# Designing a nanobody against a DUF1572 protein

The target is a DUF1572 domain-containing protein from Bacteroidota.

Target sequence: MRNSYLESVIKQITYYKSLGDKTFCQLTKEQLFFQQNNESNSIAIIVKHIAGNMLSRWTNIFTEDGEKSWRNRDDEFVNTFTSKEAMIAYWEKGWSTFSNTLNSLNEKDLERIIYIRNQGHTVTEAINRQICHYPYHIGQIVFLGKMLQNENWESLSIPKNSSKQYNQEKFNIEKSRKHFTDDL

Starting nanobody, numbered sequentially along the chain: DVQLVESGGGSVQAGGSLRLSCAASGRTSSIDAMAWFRQAPGKEREFVVAIFLSDGSTSYADSVKGRFTISVDNAKDTVYLQMNSLKPEDTAVYYCAAFILSGRDMSVYVYWGLGTQVTVSS

In silico complex, binder last:
Amino acid sequence: MRNSYLESVIKQITYYKSLGDKTFCQLTKEQLFFQQNNESNSIAIIVKHIAGNMLSRWTNIFTEDGEKSWRNRDDEFVNTFTSKEAMIAYWEKGWSTFSNTLNSLNEKDLERIIYIRNQGHTVTEAINRQICHYPYHIGQIVFLGKMLQNENWESLSIPKNSSKQYNQEKFNIEKSRKHFTDDL
Amino acid sequence: DVQLVESGGGSVQAGGSLRLSCAASGRTSSIDAMAWFRQAPGKEREFVVAIFLSDGSTSYADSVKGRFTISVDNAKDTVYLQMNSLKPEDTAVYYCAAFILSGRDMSVYVYWGLGTQVTVSS
Repeated sequence: MRNSYLESVIKQITYYKSLGDKTFCQLTKEQLFFQQNNESNSIAIIVKHIAGNMLSRWTNIFTEDGEKSWRNRDDEFVNTFTSKEAMIAYWEKGWSTFSNTLNSLNEKDLERIIYIRNQGHTVTEAINRQICHYPYHIGQIVFLGKMLQNENWESLSIPKNSSKQYNQEKFNIEKSRKHFTDDL
Repeated sequence: DVQLVESGGGSVQAGGSLRLSCAASGRTSSIDAMAWFRQAPGKEREFVVAIFLSDGSTSYADSVKGRFTISVDNAKDTVYLQMNSLKPEDTAVYYCAAFILSGRDMSVYVYWGLGTQVTVSS
């Protein structure tokens, strides 16, 4: 039986990935690659950064450092994707790598030591580090998507002006064990 | 240079099934991932599913999870998309794509098929 920590992590990262997916579906290539100015990141740049980080952190975690020698973090902030679909393929590769690694772990692995830039982390600490990092950037993706789509934006959360009804429906159900992402 | 040829599209009633095929030729040993994208009239092309050839891992769009299954026949360099429990909103042109992911400079090279029409009537 998988413990509740690993199960919850996997469900939550799946949900946060879906927020990115739903944002990309609403946007054109031009919007995904748009930069307000030289100091701002496009959604595509943020995708490059997230996926590059995932490939580095979550490949061969017990035998290689989480900062791979091939990784050049500064290059992650250069917009080099040639198409929306190229961006999505890289996004999917990063998340697939992360998800596969999480699914390979068991409870006993959580206390094992892995290294990021020679700094030792328990597997739990490394997971916690990254599950705070990735949603930070997904928040940026959603914010930029909403800004770019303006009034055409399709909400990714509880529909506007529906919170009271949503709560009534939830409180009419008997108490049960459920993850909040199960209904999303 | 990779060439992709889709087949298996057609018309089906809601609740039905279709099986799409994508045959790859050329430098197929360099392909890192195969995927299906779809484009409905007036909409942007959207991701459906990918399979990563090195480890067989898959990623599905939420809208198709549990209904669609991707598989690969390496002996024939062919990728299949089994589409079950089809809905009218699945109506689209389905495109096969092949991705070559360069790890050195993090470049992605994409090759596209011409697409195959899937029409699901209510």

All structures and binding outcomes here are computed, and none has been measured in an experiment.

1. What does M106G do to the nanobody's CDR3, where Met106 rests against the target's Trp70 and Tyr90? The substitution is predicted to improve binding, so the variant becomes the incumbent, the design that subsequent steps build on. Gly106 only grazes target residues Lys48, Thr80, Phe81 and Tyr90, but its neighbor Asp105 gains a backbone hydrogen bond to Lys48. Removing the long side chain may let the loop's backbone settle closer to the target.

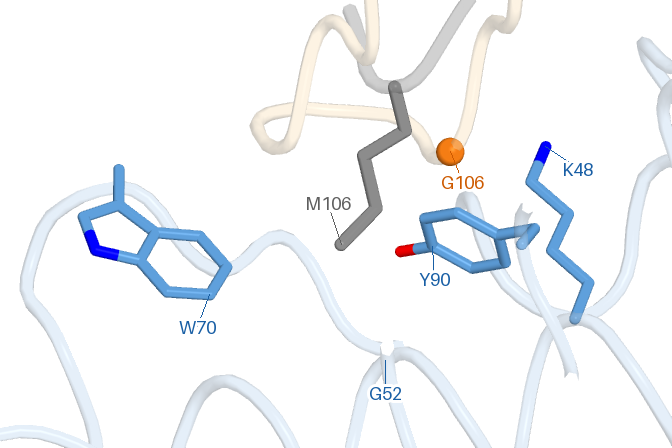
M106G near Lys48, Trp70 and Tyr90, with the old side chain in gray, the new one in orange and target residues in blue. The close-ups each come from a single predicted structure, whose polar contacts are dashed; the text follows the consensus of the predictions, so the two can differ.

2. How does F99E fare, putting a carboxylate where CDR3's Phe99 lies against the target's Glu85 and Ala89? The variant is a far poorer predicted binder and is dropped. It has no reliable modelled placement on the target. A likely reason is that glutamate gives up the nonpolar cover over Ala89 while bringing a negative charge close to Glu85.

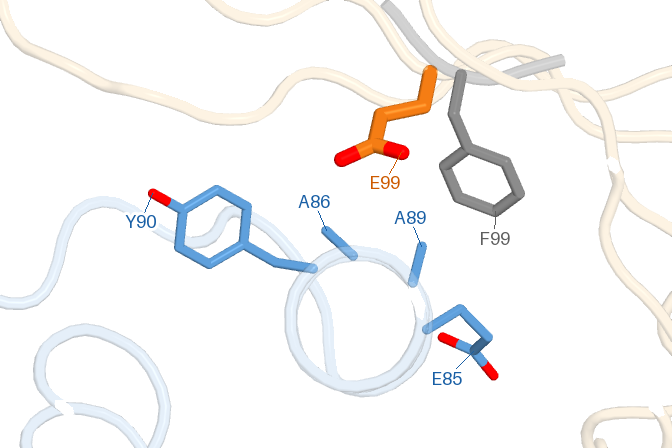
F99E with target residues Glu85, Ala86, Ala89 and Tyr90.

3. Phe52 in CDR2 leans on Glu92, Lys93 and Ser96 of a target helix, so what follows from F52N? It is predicted to be very harmful, and the incumbent stands. No convincing complex emerges. Although glutamate and lysine have charged tips, their stems are hydrocarbon, and a broad ring probably covers those stems better than a small amide can.

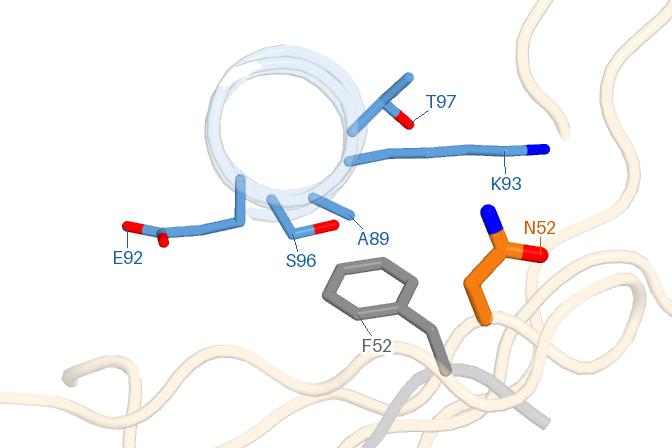
F52N beside the target's Ala89, Glu92, Lys93 and Ser96.

4. What happens when G103L adds a side chain to CDR3's Gly103, which only brushes the target's Tyr90? The result is a better predicted binder and takes over as incumbent. Leu103 reaches the target's Leu55 and Trp70, and the binder's Leu101 now meets Tyr90, although framework Glu44 loses its contact with target Thr28. The gain plausibly comes from burying hydrophobic surface that glycine cannot reach.

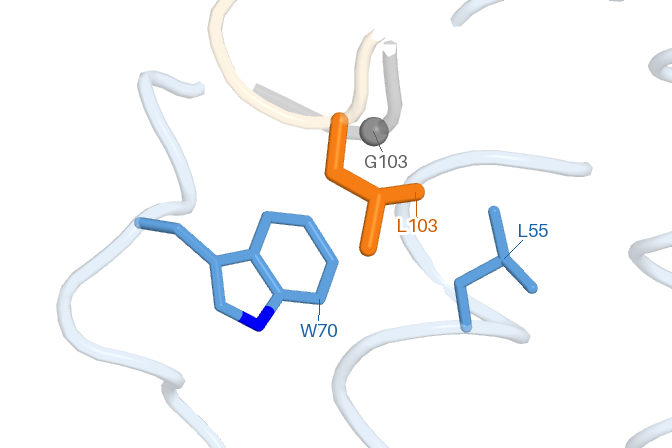
G103L with the target's Leu55 and Trp70.

5. What comes of S57R+V110P, given that CDR2's Ser57 hydrogen-bonds to target Ser96 and CDR3's Val110 sits against target Ala86? Together they are predicted to impair binding severely, and neither is kept. The nanobody can no longer be placed with confidence. Arginine may be too long for serine's close hydrogen bond, and proline may distort the CDR3 backbone, but the blame cannot be assigned to either alone.

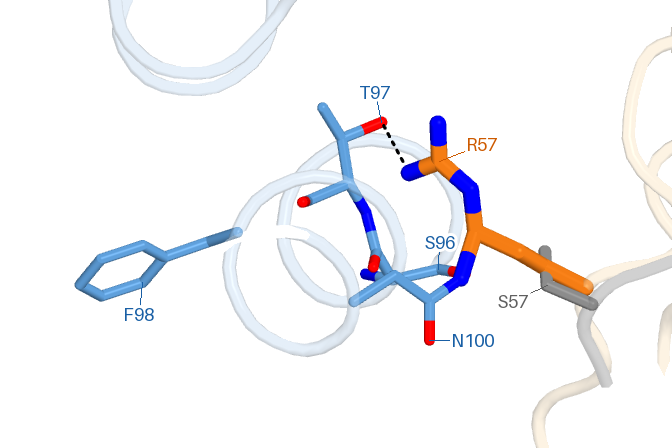
S57R near target residues Ser96, Thr97 and Asn100.

6. How does the neutral amide of F99N compare with the binder's Phe99, which in the incumbent covers target Ala89? Predicted binding is much poorer, so phenylalanine stays. The modelled complex is too uncertain to show new contacts. Since asparagine carries no charge, repulsion cannot explain both this result and that of F99E, and the loss of the large nonpolar ring is the likelier common cause.

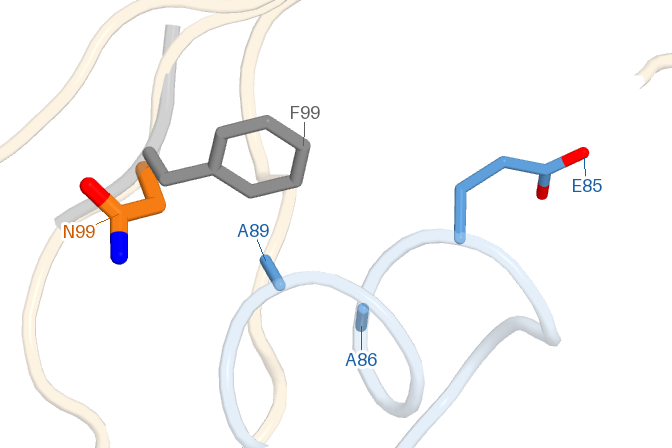
F99N laid onto the earlier design's pose, with target residues Glu85, Ala86 and Ala89.

7. Does V110I matter, adding one carbon where the binder's Val110 touches target Ala86? It is predicted to be helpful and joins the incumbent. Ile110 keeps the contact with Ala86 and extends to the adjacent Glu85. Isoleucine is branched near the backbone just as valine is, so it probably preserves the local shape while covering more of the helix.

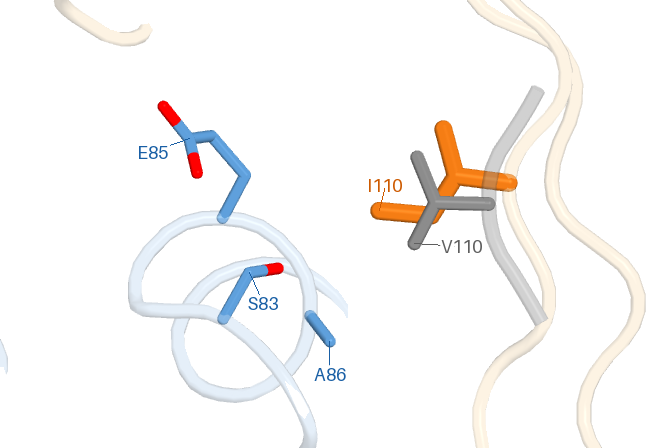
V110I beside the target's Ser83, Glu85 and Ala86.

8. What about T58H, at a CDR2 threonine with no consistent target contact? This variant is a poorer predicted binder and is set aside. His58 makes no lasting contact either, so the contacts do not explain the result.

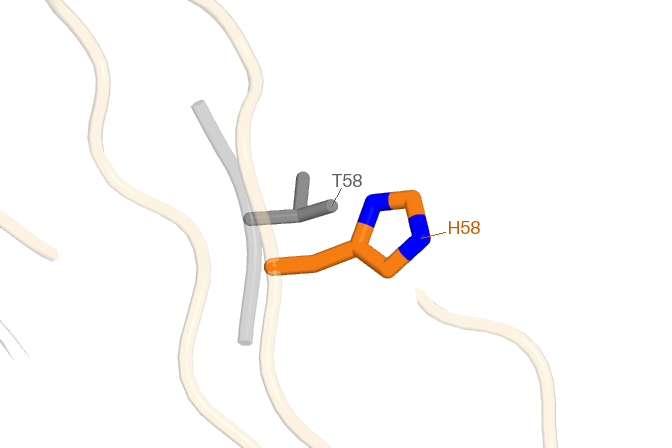
T58H, with no target residue close enough to be drawn.

9. CDR3's Val108 nestles among the target's Phe81, Ala86 and Tyr90; how does that site respond to V108L? The substitution is predicted to be highly harmful, and Val108 is retained. No dependable binding arrangement is found. Leucine is also hydrophobic, so shape is the probable issue: it is longer and branches farther from the backbone, which a snug site may not accommodate.

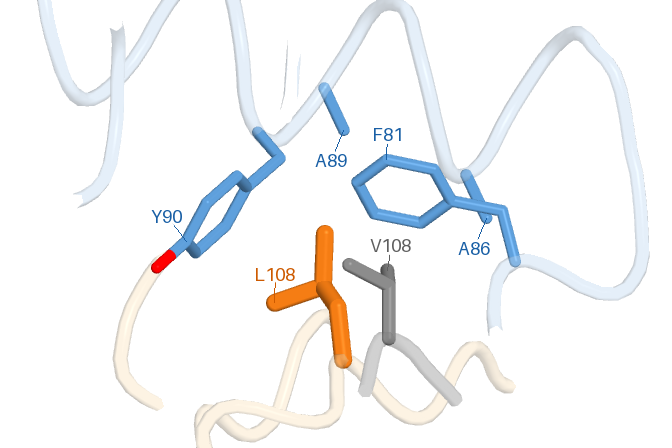
V108L among target residues Phe81, Ala86, Ala89 and Tyr90.

10. What is the effect of A33G+T58I, when neither Ala33 in CDR1 nor Thr58 in CDR2 steadily touches the target? The pair is predicted to improve binding, and both substitutions pass into the incumbent. Neither new residue makes a steady contact, and the binder's Leu101 loses its packing against target Tyr90, so the contacts offer no explanation. An indirect effect on loop shape is possible, and neither substitution can be credited separately.

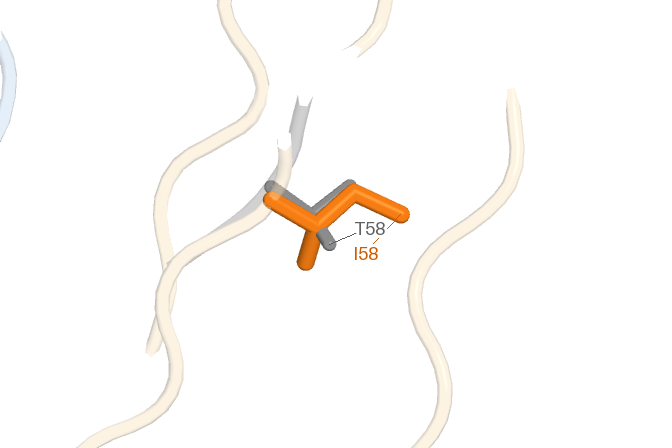
T58I, with no target residue near enough to show.

11. How does F52E+F99V play out, replacing the binder's rings over target Glu92 and Lys93 (Phe52) and over Ala89 (Phe99)? It yields a much poorer predicted binder, which is discarded. Its position on the target is left unresolved. Glutamate may be repelled by Glu92, and valine may be too short to cover Ala89. The effects cannot be separated, though the outcome agrees with the earlier removal of each ring.

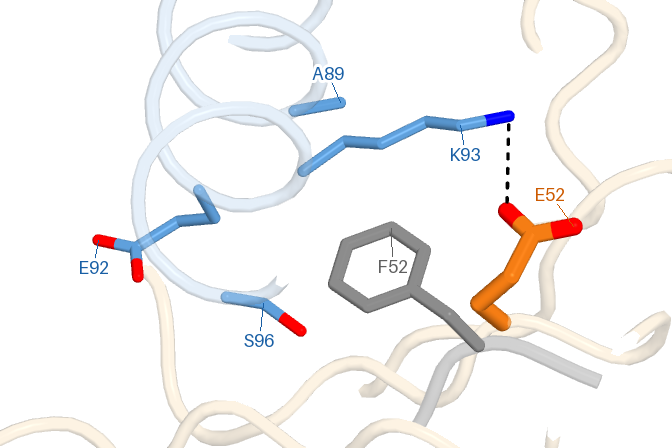
F52E with the target's Ala89, Glu92, Lys93 and Ser96.

12. Asp55 in CDR2 only skims the target's Lys93 and Asn100, so what does D55S do? It is predicted to impair binding sharply, and Asp55 remains. There is no trustworthy complex to inspect, and such light contacts hardly account for so large an effect. Aspartate might supply a longer-range attraction to Lys93 or help hold the CDR2 turn in shape.

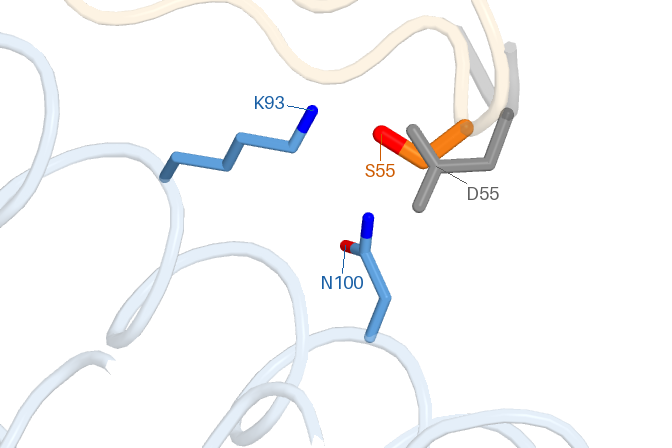
D55S near target residues Lys93 and Asn100.

13. What changes with S107T, at a CDR3 serine that lightly touches target Thr80? The substitution is predicted to be harmless but brings no clear gain, so the incumbent keeps serine. Thr107 makes the same glancing contact, which suggests that the extra methyl group finds little to engage.

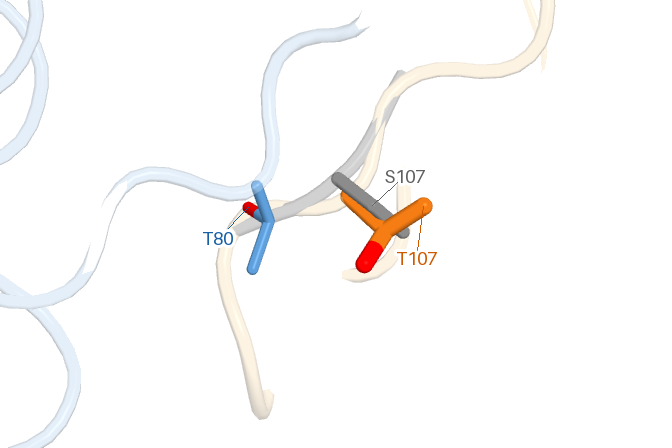
S107T beside the target's Thr80.

14. How does F52M fare, offering a flexible nonpolar chain where the binder's Phe52 lies across target Glu92 and Lys93? The variant is a far poorer predicted binder and is not carried forward. Met52 still touches both residues, and the binder's Leu101 regains target Tyr90, but the salt bridges from framework Glu44 to target Lys84 and from framework Arg45 to target Glu85 disappear. Taken with the asparagine and glutamate variants, this suggests that the flat, rigid ring itself matters, perhaps by setting how the whole nanobody sits on the helix.

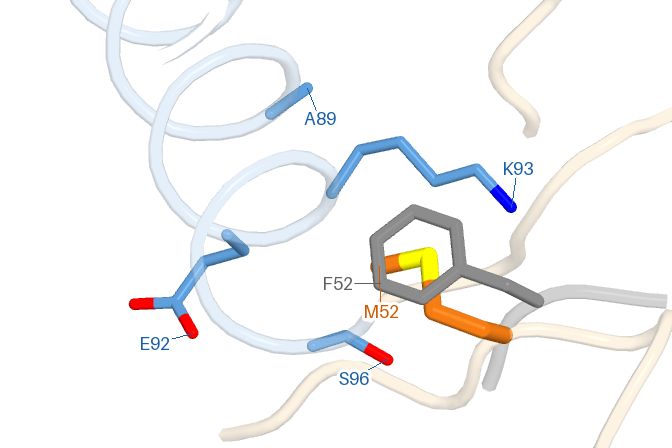
F52M with target residues Ala89, Glu92, Lys93 and Ser96.

15. What does the methyl group of G106A do where the binder's Gly106 grazes target Lys48, Thr80, Phe81 and Tyr90? Predicted binding is essentially unchanged, and glycine stays. Ala106 rests more fully against Lys48 and Tyr90, while the binder's Val108 loses its contact with Phe81, so gain and loss may cancel. Set beside the original methionine, the result suggests that this position suits small residues.

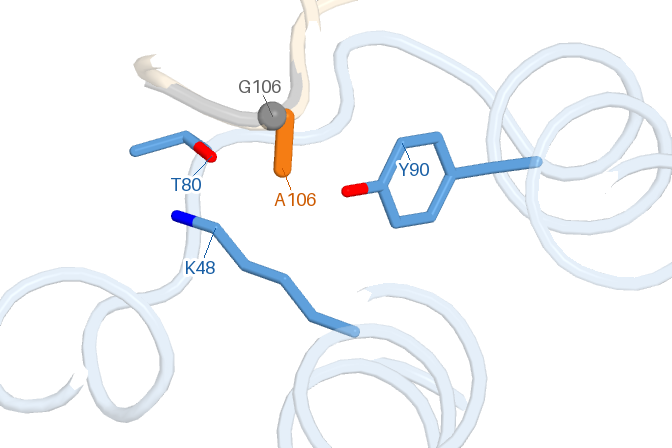
G106A near the target's Lys48, Thr80 and Tyr90.

The best design overall is the incumbent from step 10, carrying A33G+T58I+G103L+M106G+V110I. It is a far better predicted binder than the starting nanobody, and its interface is modelled with confidence.

Final sequence: DVQLVESGGGSVQAGGSLRLSCAASGRTSSIDGMAWFRQAPGKEREFVVAIFLSDGSISYADSVKGRFTISVDNAKDTVYLQMNSLKPEDTAVYYCAAFILSLRDGSVYIYWGLGTQVTVSS

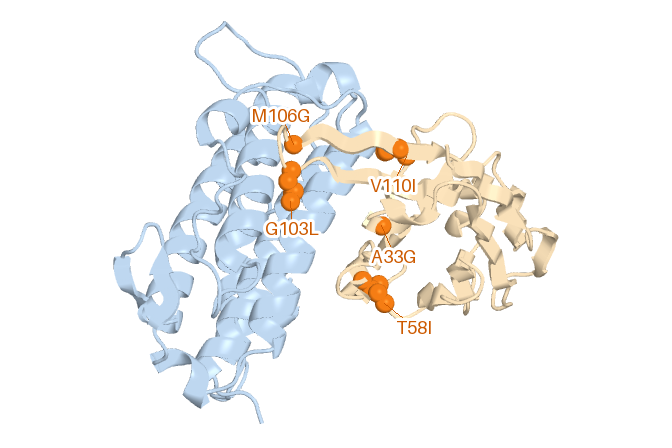
The whole final complex, with the target in pale blue, the binder in pale orange and the side chains that differ from the start as orange spheres.

The predictions favor a binder that lays nonpolar side chains along the target's helical face from Glu85 to Lys93. Phenylalanine is preferred at binder position 52, over Glu92 and Lys93, and at position 99, over Ala89. Valine at 108 fits among the target's Phe81, Ala86 and Tyr90, while isoleucine at 110 covers Glu85 and Ala86. Leu101 and the framework's Phe37, Phe47 and Trp112 also lie on this helix, though no step tests them.

Beside the helix, the predictions favor leucine at binder position 103 to reach target Trp70, and glycine or alanine at 106, next to the Asp105 backbone that hydrogen-bonds to target Lys48 and Thr80 in the final design. Other polar contacts complete the modelled interface: the binder's Ser57 and Ser59 hydrogen-bond to Ser96 and Glu92, and its Glu44 and Arg45 form salt bridges with Lys84 and Glu85. Keeping Asp55 and pairing Gly33 with Ile58 are also favored, for reasons the contacts do not reveal.

The changes to avoid, according to the predictions, are replacing the ring at 52 or 99, putting leucine at 108, serine at 55 or histidine at 58, and combining Arg57 with Pro110. Hydrophobic character alone does not appear to satisfy this target, since even methionine for phenylalanine at 52 and leucine for valine at 108 are predicted to be very harmful.